Client: The target is a DUF4864 domain-containing protein from Rhodobacterales: MRLAWTAALVFWAGSAIAQDTAPGAGIRAVIGNQITALQADDFPMAFSYAAPGIKRLFGTPEQFGAMVRQGYPMVYRPADIRWLPLRETGGMMVQRVMIRDAEGRVHFLDYEMSPSDEGWQINAVRLLPPQGAGA

The starting minibinder is: QWKEGREVYILRLLYRKKDGSEGEAMLAVYINEEGEVVVKVHLEDEVDEEALEEILEKARERLKEEGVSEEVREKVVKKLREKITQ

Co-folded model of the target and the binder:
């Protein structure tokens, strides 16, 4: 007996509840691995987690690293990181992260995450305004 | 507003290509530790003068929507023009 609709639903067999929990773990691993790579000044490794649009925009790991050092110093050298709730917004998964920098200041960032055949990729990082979400 | 924080703006700007199709320009704007505006841009293809002016105007509009001051917006637009035309 051929179960063509069952074969199409094999994507379900991975499925809905497990993917809700598994996406979060994979997402946090990618963000954490990029931050670890940045702390080691391993810009090729850090850059490898970026989505294709970011790779094209910066061109090289060195230019990407320069942007991170100057635009996201709390990500480049965090003192503490805490994971806030993961959510779906606009068809993307968004991981909010609280980062304490070396001066003790608290920052909130939204990591917009895209799936790919090679795992999760970082599509955008937004530093939230100090006086609340939005801007 | 953004001069008070170390914010990076990554903007996706849509424009009309010479052949009538839609093009995309990716733009990153941030201020480095020296207080200088840094602009990075990626274009799918070469742009003609009309597309260039459209990209610059859309960048200006998007930065205005983000609350970026006119002084900084004009610095960004100047640097963006330089990057696209070099």
């Amino acid at each position: 007996m051929r179960l063509a609709w069952t074969a199409a639903l094999v994507f379900w067999a991975g499925s809905a509840i497990a993917q809700d929990t598994a996406p979060g773990a994979g997402i946090r691993a990618v963000i954490g691995n990029q931050i670890t790579a940045l702390q080691a000044d391993d810009f090729p490794m850090a850059f490898s987690y970026a989505a294709p649009g970011i790779k094209r925009l910066f061109g090289t790991p060195e230019q990407f690293g320069a942007m991170v050092r100057q635009g996201y110093p709390m990500v480049y050298r965090p003192a503490d990181i805490r994971w806030l709730p993961l959510r779906e917004t606009g068809g993307m998964m968004v991981q909010r992260v609280m980062i304490r920098d070396a001066e003790g200041r608290v920052h909130f960032l939204d990591y917009e995450m895209s799936p790919s055949d090679e795992g999760w990729q970082i599509n955008a990082v937004r530093l939230l305004p100090p006086q609340g979400a939005g801007a | 507003q953004w001069k008070e924080g170390r914010e990076v703006y990554i903007l996706r700007l849509l424009y009309r290509k010479k052949d009538g199709s839609e093009g995309e320009a990716m733009l990153a704007v941030y201020i480095n530790e020296e207080g200088e505006v840094v602009v990075k841009v990626h274009l799918e293809d070469e742009v003609d003068e009309e597309a260039l002016e459209e990209i610059l105007e859309k960048a200006r509009e998007r930065l205005k929507e983000e609350g970026v001051s006119e002084e900084v917006r004009e610095k960004v637009v100047k640097k963006l023009r330089e990057k696209i035309t070099q």

Consultant: All the structures and outcomes here are computed rather than measured.

Client: After R6Y, does the binder bind the target more or less avidly?

Consultant: More avidly, the predictions suggest. In a binder loop, R6 grazes the target's Q70, G71 and L127, while Y6 grazes only Q70. The gain may come from the accompanying shift in pose: binder I10 now packs against target M67 and binder E66 against target R126, although binder A28 leaves target L57. This design becomes the reference.

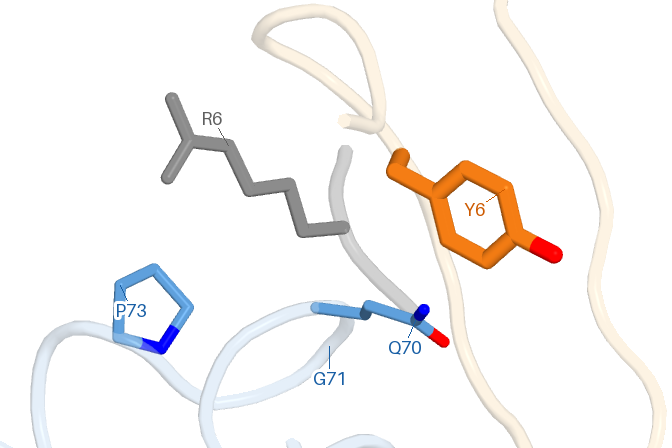
R6Y beside target Q70, G71 and P73, with the old side chain gray, the new one orange and target residues blue. These views use one predicted model apiece and draw its polar contacts as dashes; a bond that most other predictions lack is treated as absent in the text.

Client: Does G5H/L14I/H42N compromise binding relative to the reference?

Consultant: Yes, predicted binding suffers. H5 gains contact with target P129, position 14 stays off the interface, and N42 meets target R56 and L57 as H42 does. However, the pose moves, I10 trades target M67 for I54, and E66 leaves target R126. Losing those contacts may explain the decline.

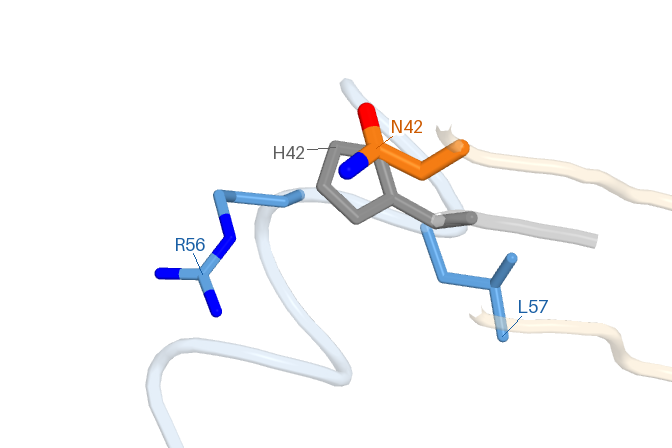
H42N with target R56 and L57.

Client: Does W2F/E4Y/Y30I strengthen binding?

Consultant: No, it is predicted to be far weaker, with no reliable binding mode. Binder W2 and E4 have no lasting target contacts, while Y30, on the second strand, brushes target F58, M67 and Q70. Losing its ring is a plausible cause, but the substitutions can't be separated.

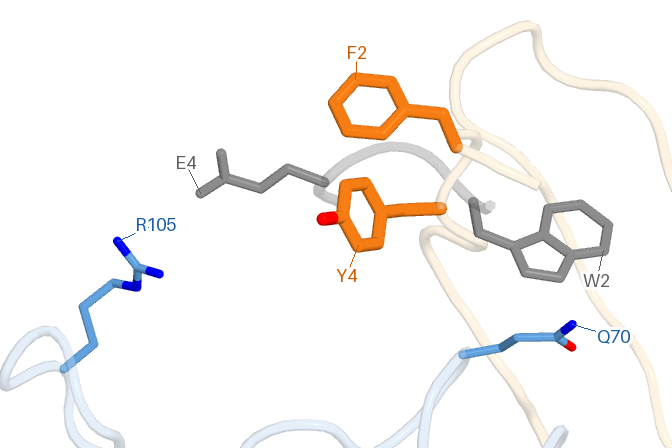
E4Y and W2F overlaid on the earlier pose, with target Q70 and R105.

Client: With Y30W/G35D/V72I, is binding more or less avid?

Consultant: More avid, as modelled. Where Y30 only brushes the target, W30 packs against F58 and M67 and hydrogen-bonds to Q70. Tryptophan's broad ring and polar NH suit that mixed surface. Binder positions 35 and 72 make no steady contact before or after, so W30 is the likeliest contributor, though it isn't tested alone. All three carry into the new reference.

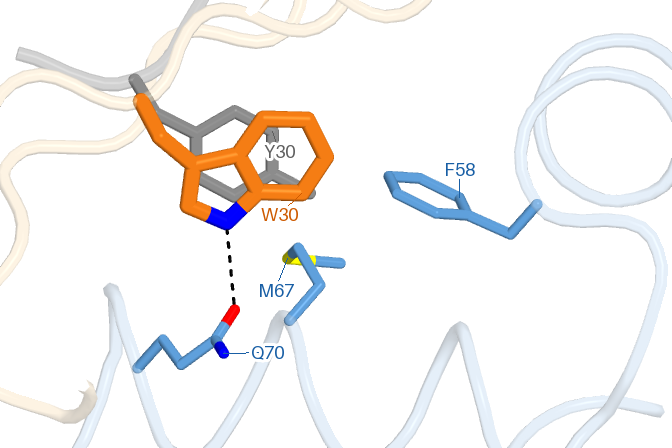
Y30W with target F58, M67 and Q70.

Client: Does K40F compromise binding?

Consultant: Yes, severely: the prediction finds no convincing pose. On the binder's third strand, K40 lies against target L57 and F58. Lysine's flexible carbon chain can cover hydrophobic residues while its charge stays in water, and a rigid ring may not fit the same space.

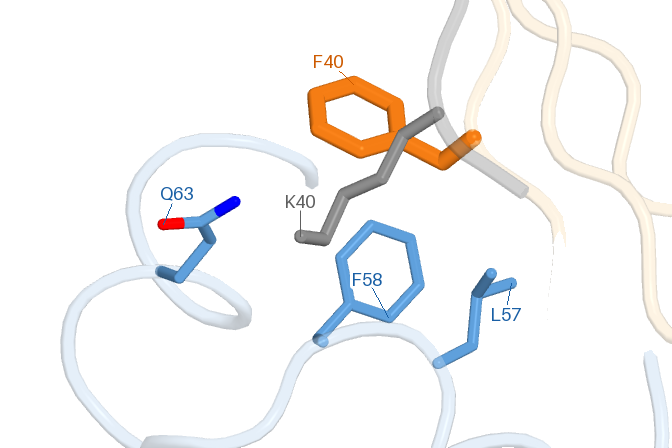
K40F with target L57, F58 and Q63.

Client: Does E4R/I10S/E66L strengthen binding?

Consultant: No, expected binding falls steeply, and the binder has no dependable placement. In the reference, E4 skims target R69 and Q70, I10 on the first strand packs against target F58 and M67, and helical E66 forms a salt bridge with target R126. Serine gives up hydrophobic surface, leucine gives up the charge pair, and arginine might repel R69. Any of these could matter.

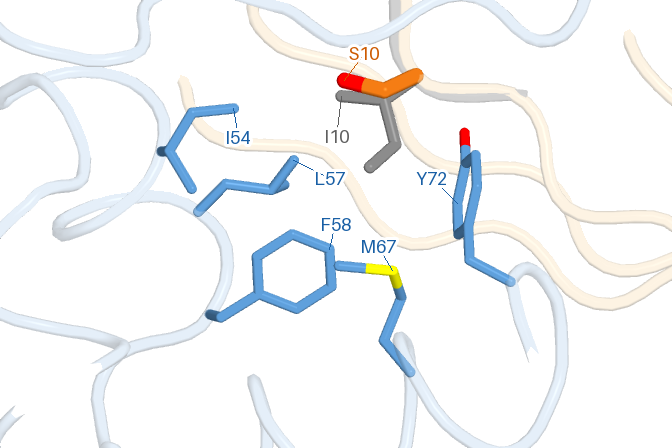
I10S overlaid on the earlier pose, with target I54, L57, F58, M67 and Y72.

Client: After K3F/A28I/E66D, is binding more or less avid?

Consultant: Much less avid in the prediction, which settles on no pose. Binder K3 has no stable target contact. A28 sits against target F58, where isoleucine may be too bulky. D66 keeps the negative charge but has less reach toward target R126. The blame can't be assigned to one substitution.

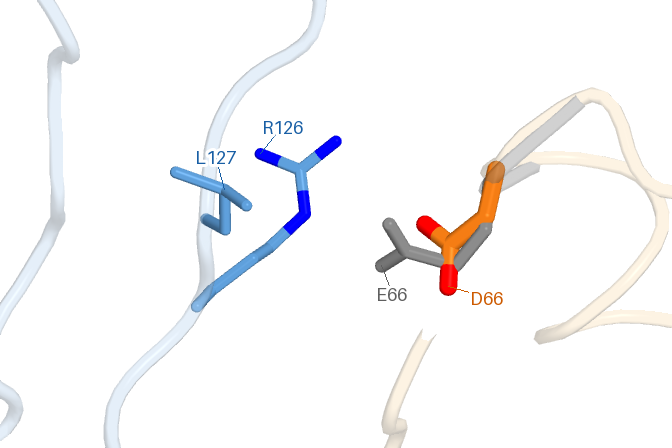
E66D overlaid on the earlier pose, with target R126 and L127.

Client: Does V8L compromise binding?

Consultant: Yes, the computed loss is large. On the first strand, V8 packs against target M67, G71 and Y72 and makes a backbone hydrogen bond to Y72. L8 meets the same residues, but the hydrogen bond disappears. The longer side chain may hold the strand away from the target.

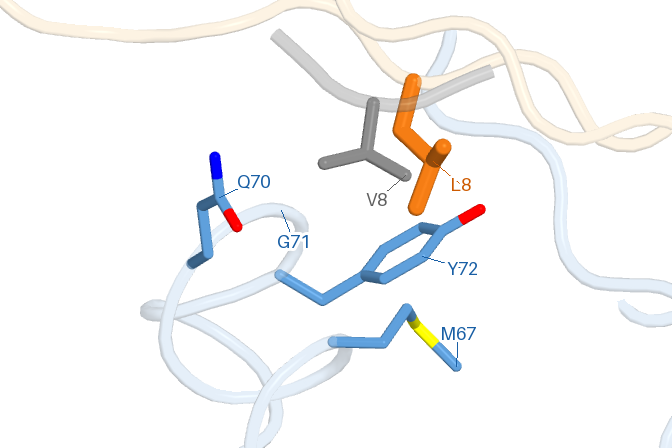
V8L with target M67, Q70, G71 and Y72.

Client: Does K40N strengthen binding?

Consultant: No, predicted binding is far weaker, with no trustworthy pose. Asparagine is short and polar, so it probably can't replace lysine's carbon chain over target L57 and F58.

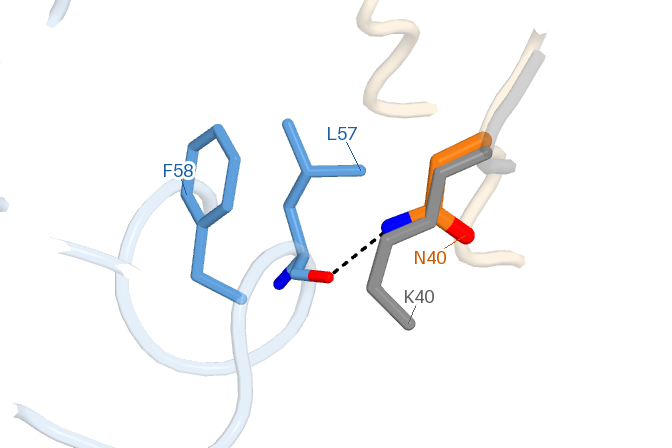
K40N with target L57 and F58.

Client: With E4M/V8Y/I10V, is binding more or less avid?

Consultant: Far less avid, the model suggests, and the binding mode is unresolved. Besides replacing lightly engaged E4, this design puts a large ring where V8 meets target M67, G71 and Y72, and trims I10's surface against target F58 and M67. Crowding would be consistent with V8L, but it isn't isolated here.

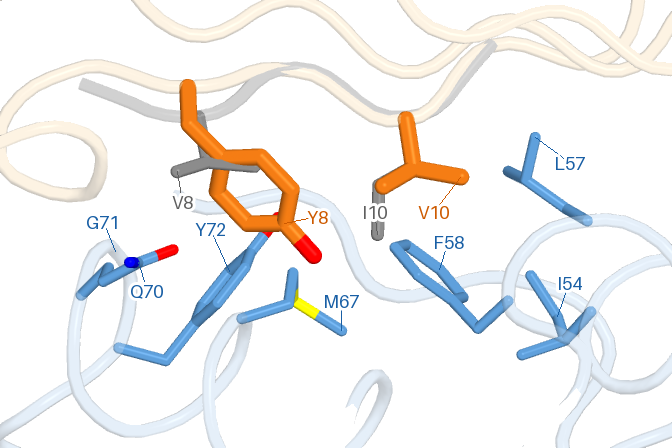
V8Y and I10V overlaid on the earlier pose, with target I54, L57, F58, M67, Q70, G71 and Y72.

Client: Does E24F compromise binding?

Consultant: Yes, heavily, according to the prediction. On the binder's second strand, E24 forms a salt bridge with target R56, whereas F24 finds no lasting partner. That charge pair appears to be important.

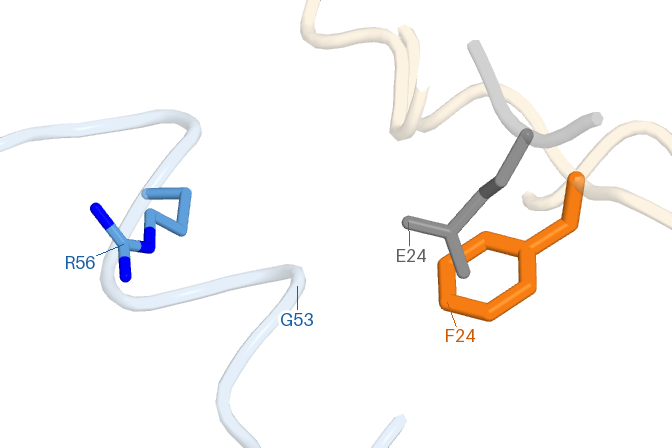
E24F with target G53 and R56.

Client: Does E4R/V8P/H42M strengthen binding?

Consultant: No, modelled binding is much weaker. R4 loses E4's light contacts, while P8 and M42 keep their predecessors' partners, including the hydrogen bond to target Y72. The pose shifts, bringing binder E7 onto target L127 and I10 onto target I54. Meanwhile Y6 stops packing against target Q70 and the E24 bridge to target R56 breaks, losses that may outweigh the gains.

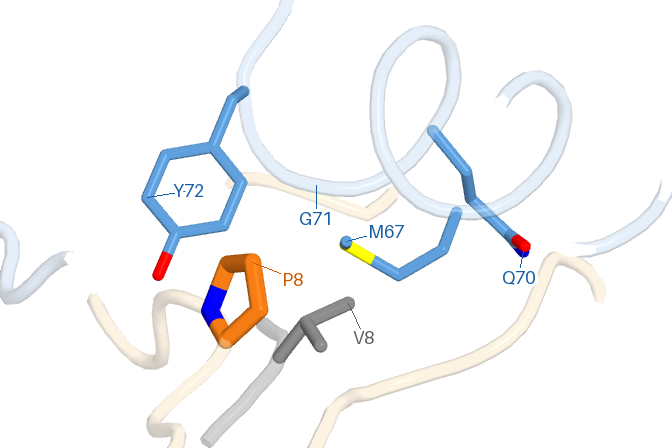
V8P with target M67, Q70, G71 and Y72.

Client: After Y6R, is binding more or less avid?

Consultant: Less avid, by prediction. In the current reference, Y6 packs against target Q70, and their backbones share a hydrogen bond. R6 rests against target G71 instead. As the pose moves, binder E7, I10 and E33 pick up target L127, I54 and R69, respectively, but I10 loses target M67, E24 loses R56 and E66 loses R126. Together with R6Y, this suggests that tyrosine helps set the binder's overall placement.

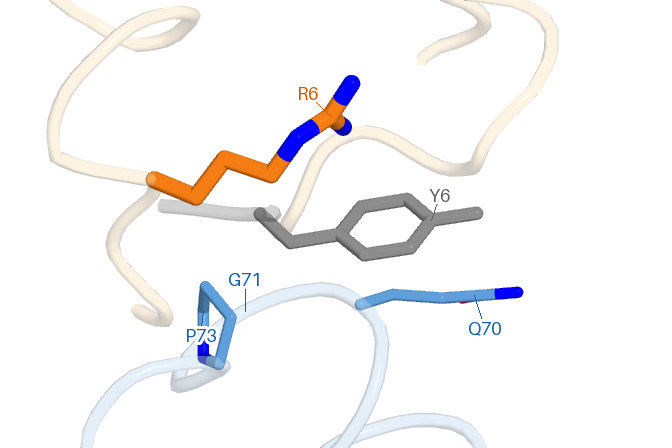
Y6R with the old binder overlaid on the new pose, beside target Q70, G71 and P73.

Client: Does K40Q compromise binding?

Consultant: Yes, a large drop is predicted. Q40 only grazes target L57 and F58, where K40 packs against them. Binder V8 also loses target M67 and its hydrogen bond to Y72, and W30 loses target F58. Since phenylalanine and asparagine fare badly too, lysine's combination of length, flexibility and charge seems to matter.

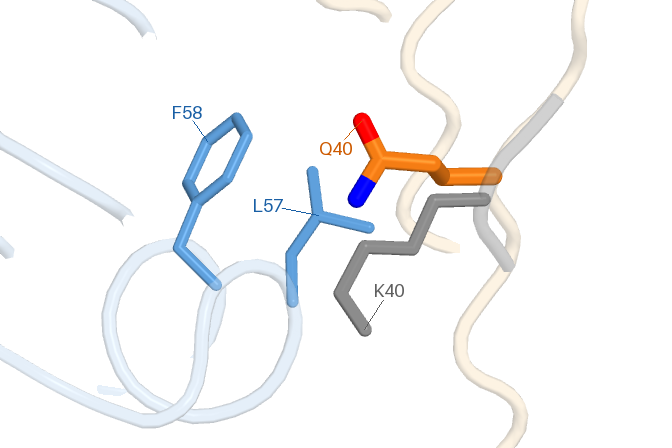
K40Q with target L57 and F58.

Client: Does I10Y strengthen binding?

Consultant: No, computed binding is far weaker, and no credible pose emerges. I10 lies against target F58 and M67, a hydrophobic spot where tyrosine's bulk and hydroxyl may be hard to accommodate.

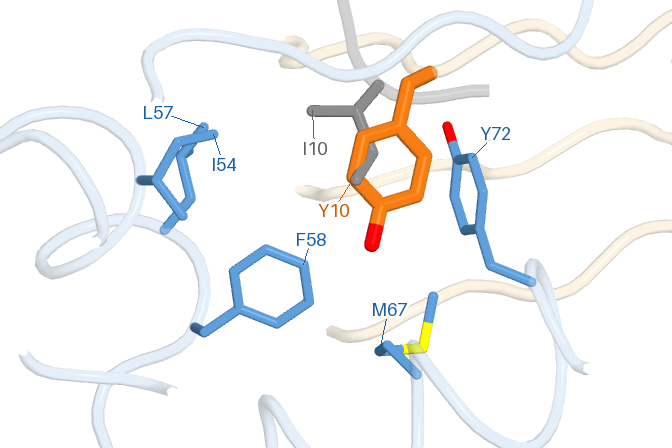
I10Y with target I54, L57, F58, M67 and Y72.

Client: With K3M/L27F/A28S, is binding more or less avid?

Consultant: Much less avid, as predicted, with the binder's placement uncertain. Binder K3 is off the interface, L27 brushes target L57, and A28 packs against target F58. Serine's polarity may suit that ring poorly, or F27 may disturb the strand, but the contacts don't settle it.

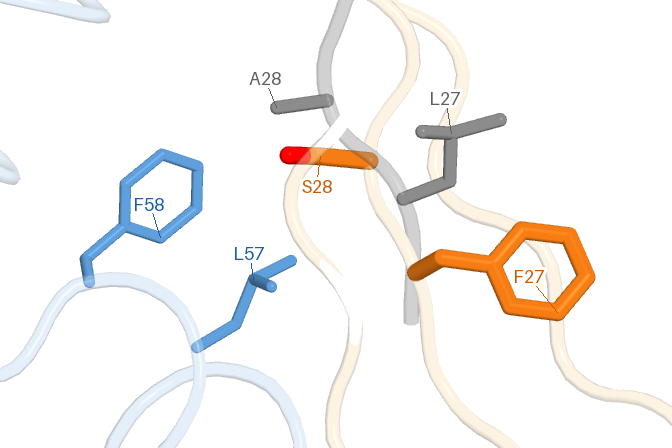
A28S and L27F with target L57 and F58.

Client: Which design is best overall?

Consultant: The one carrying R6Y/Y30W/G35D/V72I. Its predicted binding is far better than the starting design's, and its interface is modelled with confidence.

Its sequence is: QWKEGYEVYILRLLYRKKDGSEGEAMLAVWINEEDEVVVKVHLEDEVDEEALEEILEKARERLKEEGVSEEIREKVVKKLREKITQ

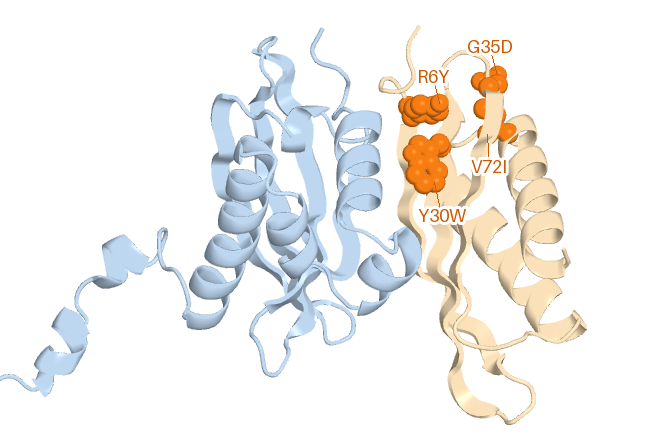
The final complex, with the target pale blue, the binder pale orange and side chains that differ from the start as orange spheres.

Client: What does this target want from a binder?

Consultant: The predictions favor strands that closely cover the target's hydrophobic helical surface. On the binder, that means compact V8 against M67, G71 and Y72, aliphatic I10 against F58 and M67, M26 against G53, I54 and L57, and small A28 against F58. Broad W30 covers F58 and M67 and bonds to Q70, long K40 spans L57 and F58, and H42 meets R56 and L57.

Around that patch, they favor aromatic Y6 beside target Q70 and glutamates at binder positions 24 and 66, paired with target R56 and R126. Support is most direct for positions 6, 8, 10, 24 and 40, which are each changed alone. Positions 28, 30, 42 and 66 change only in combinations, and M26 is untested.

The predictions argue against arginine at 6, extra bulk at 8 or 10, losing the acid at 24, and a ring or an amide in place of K40.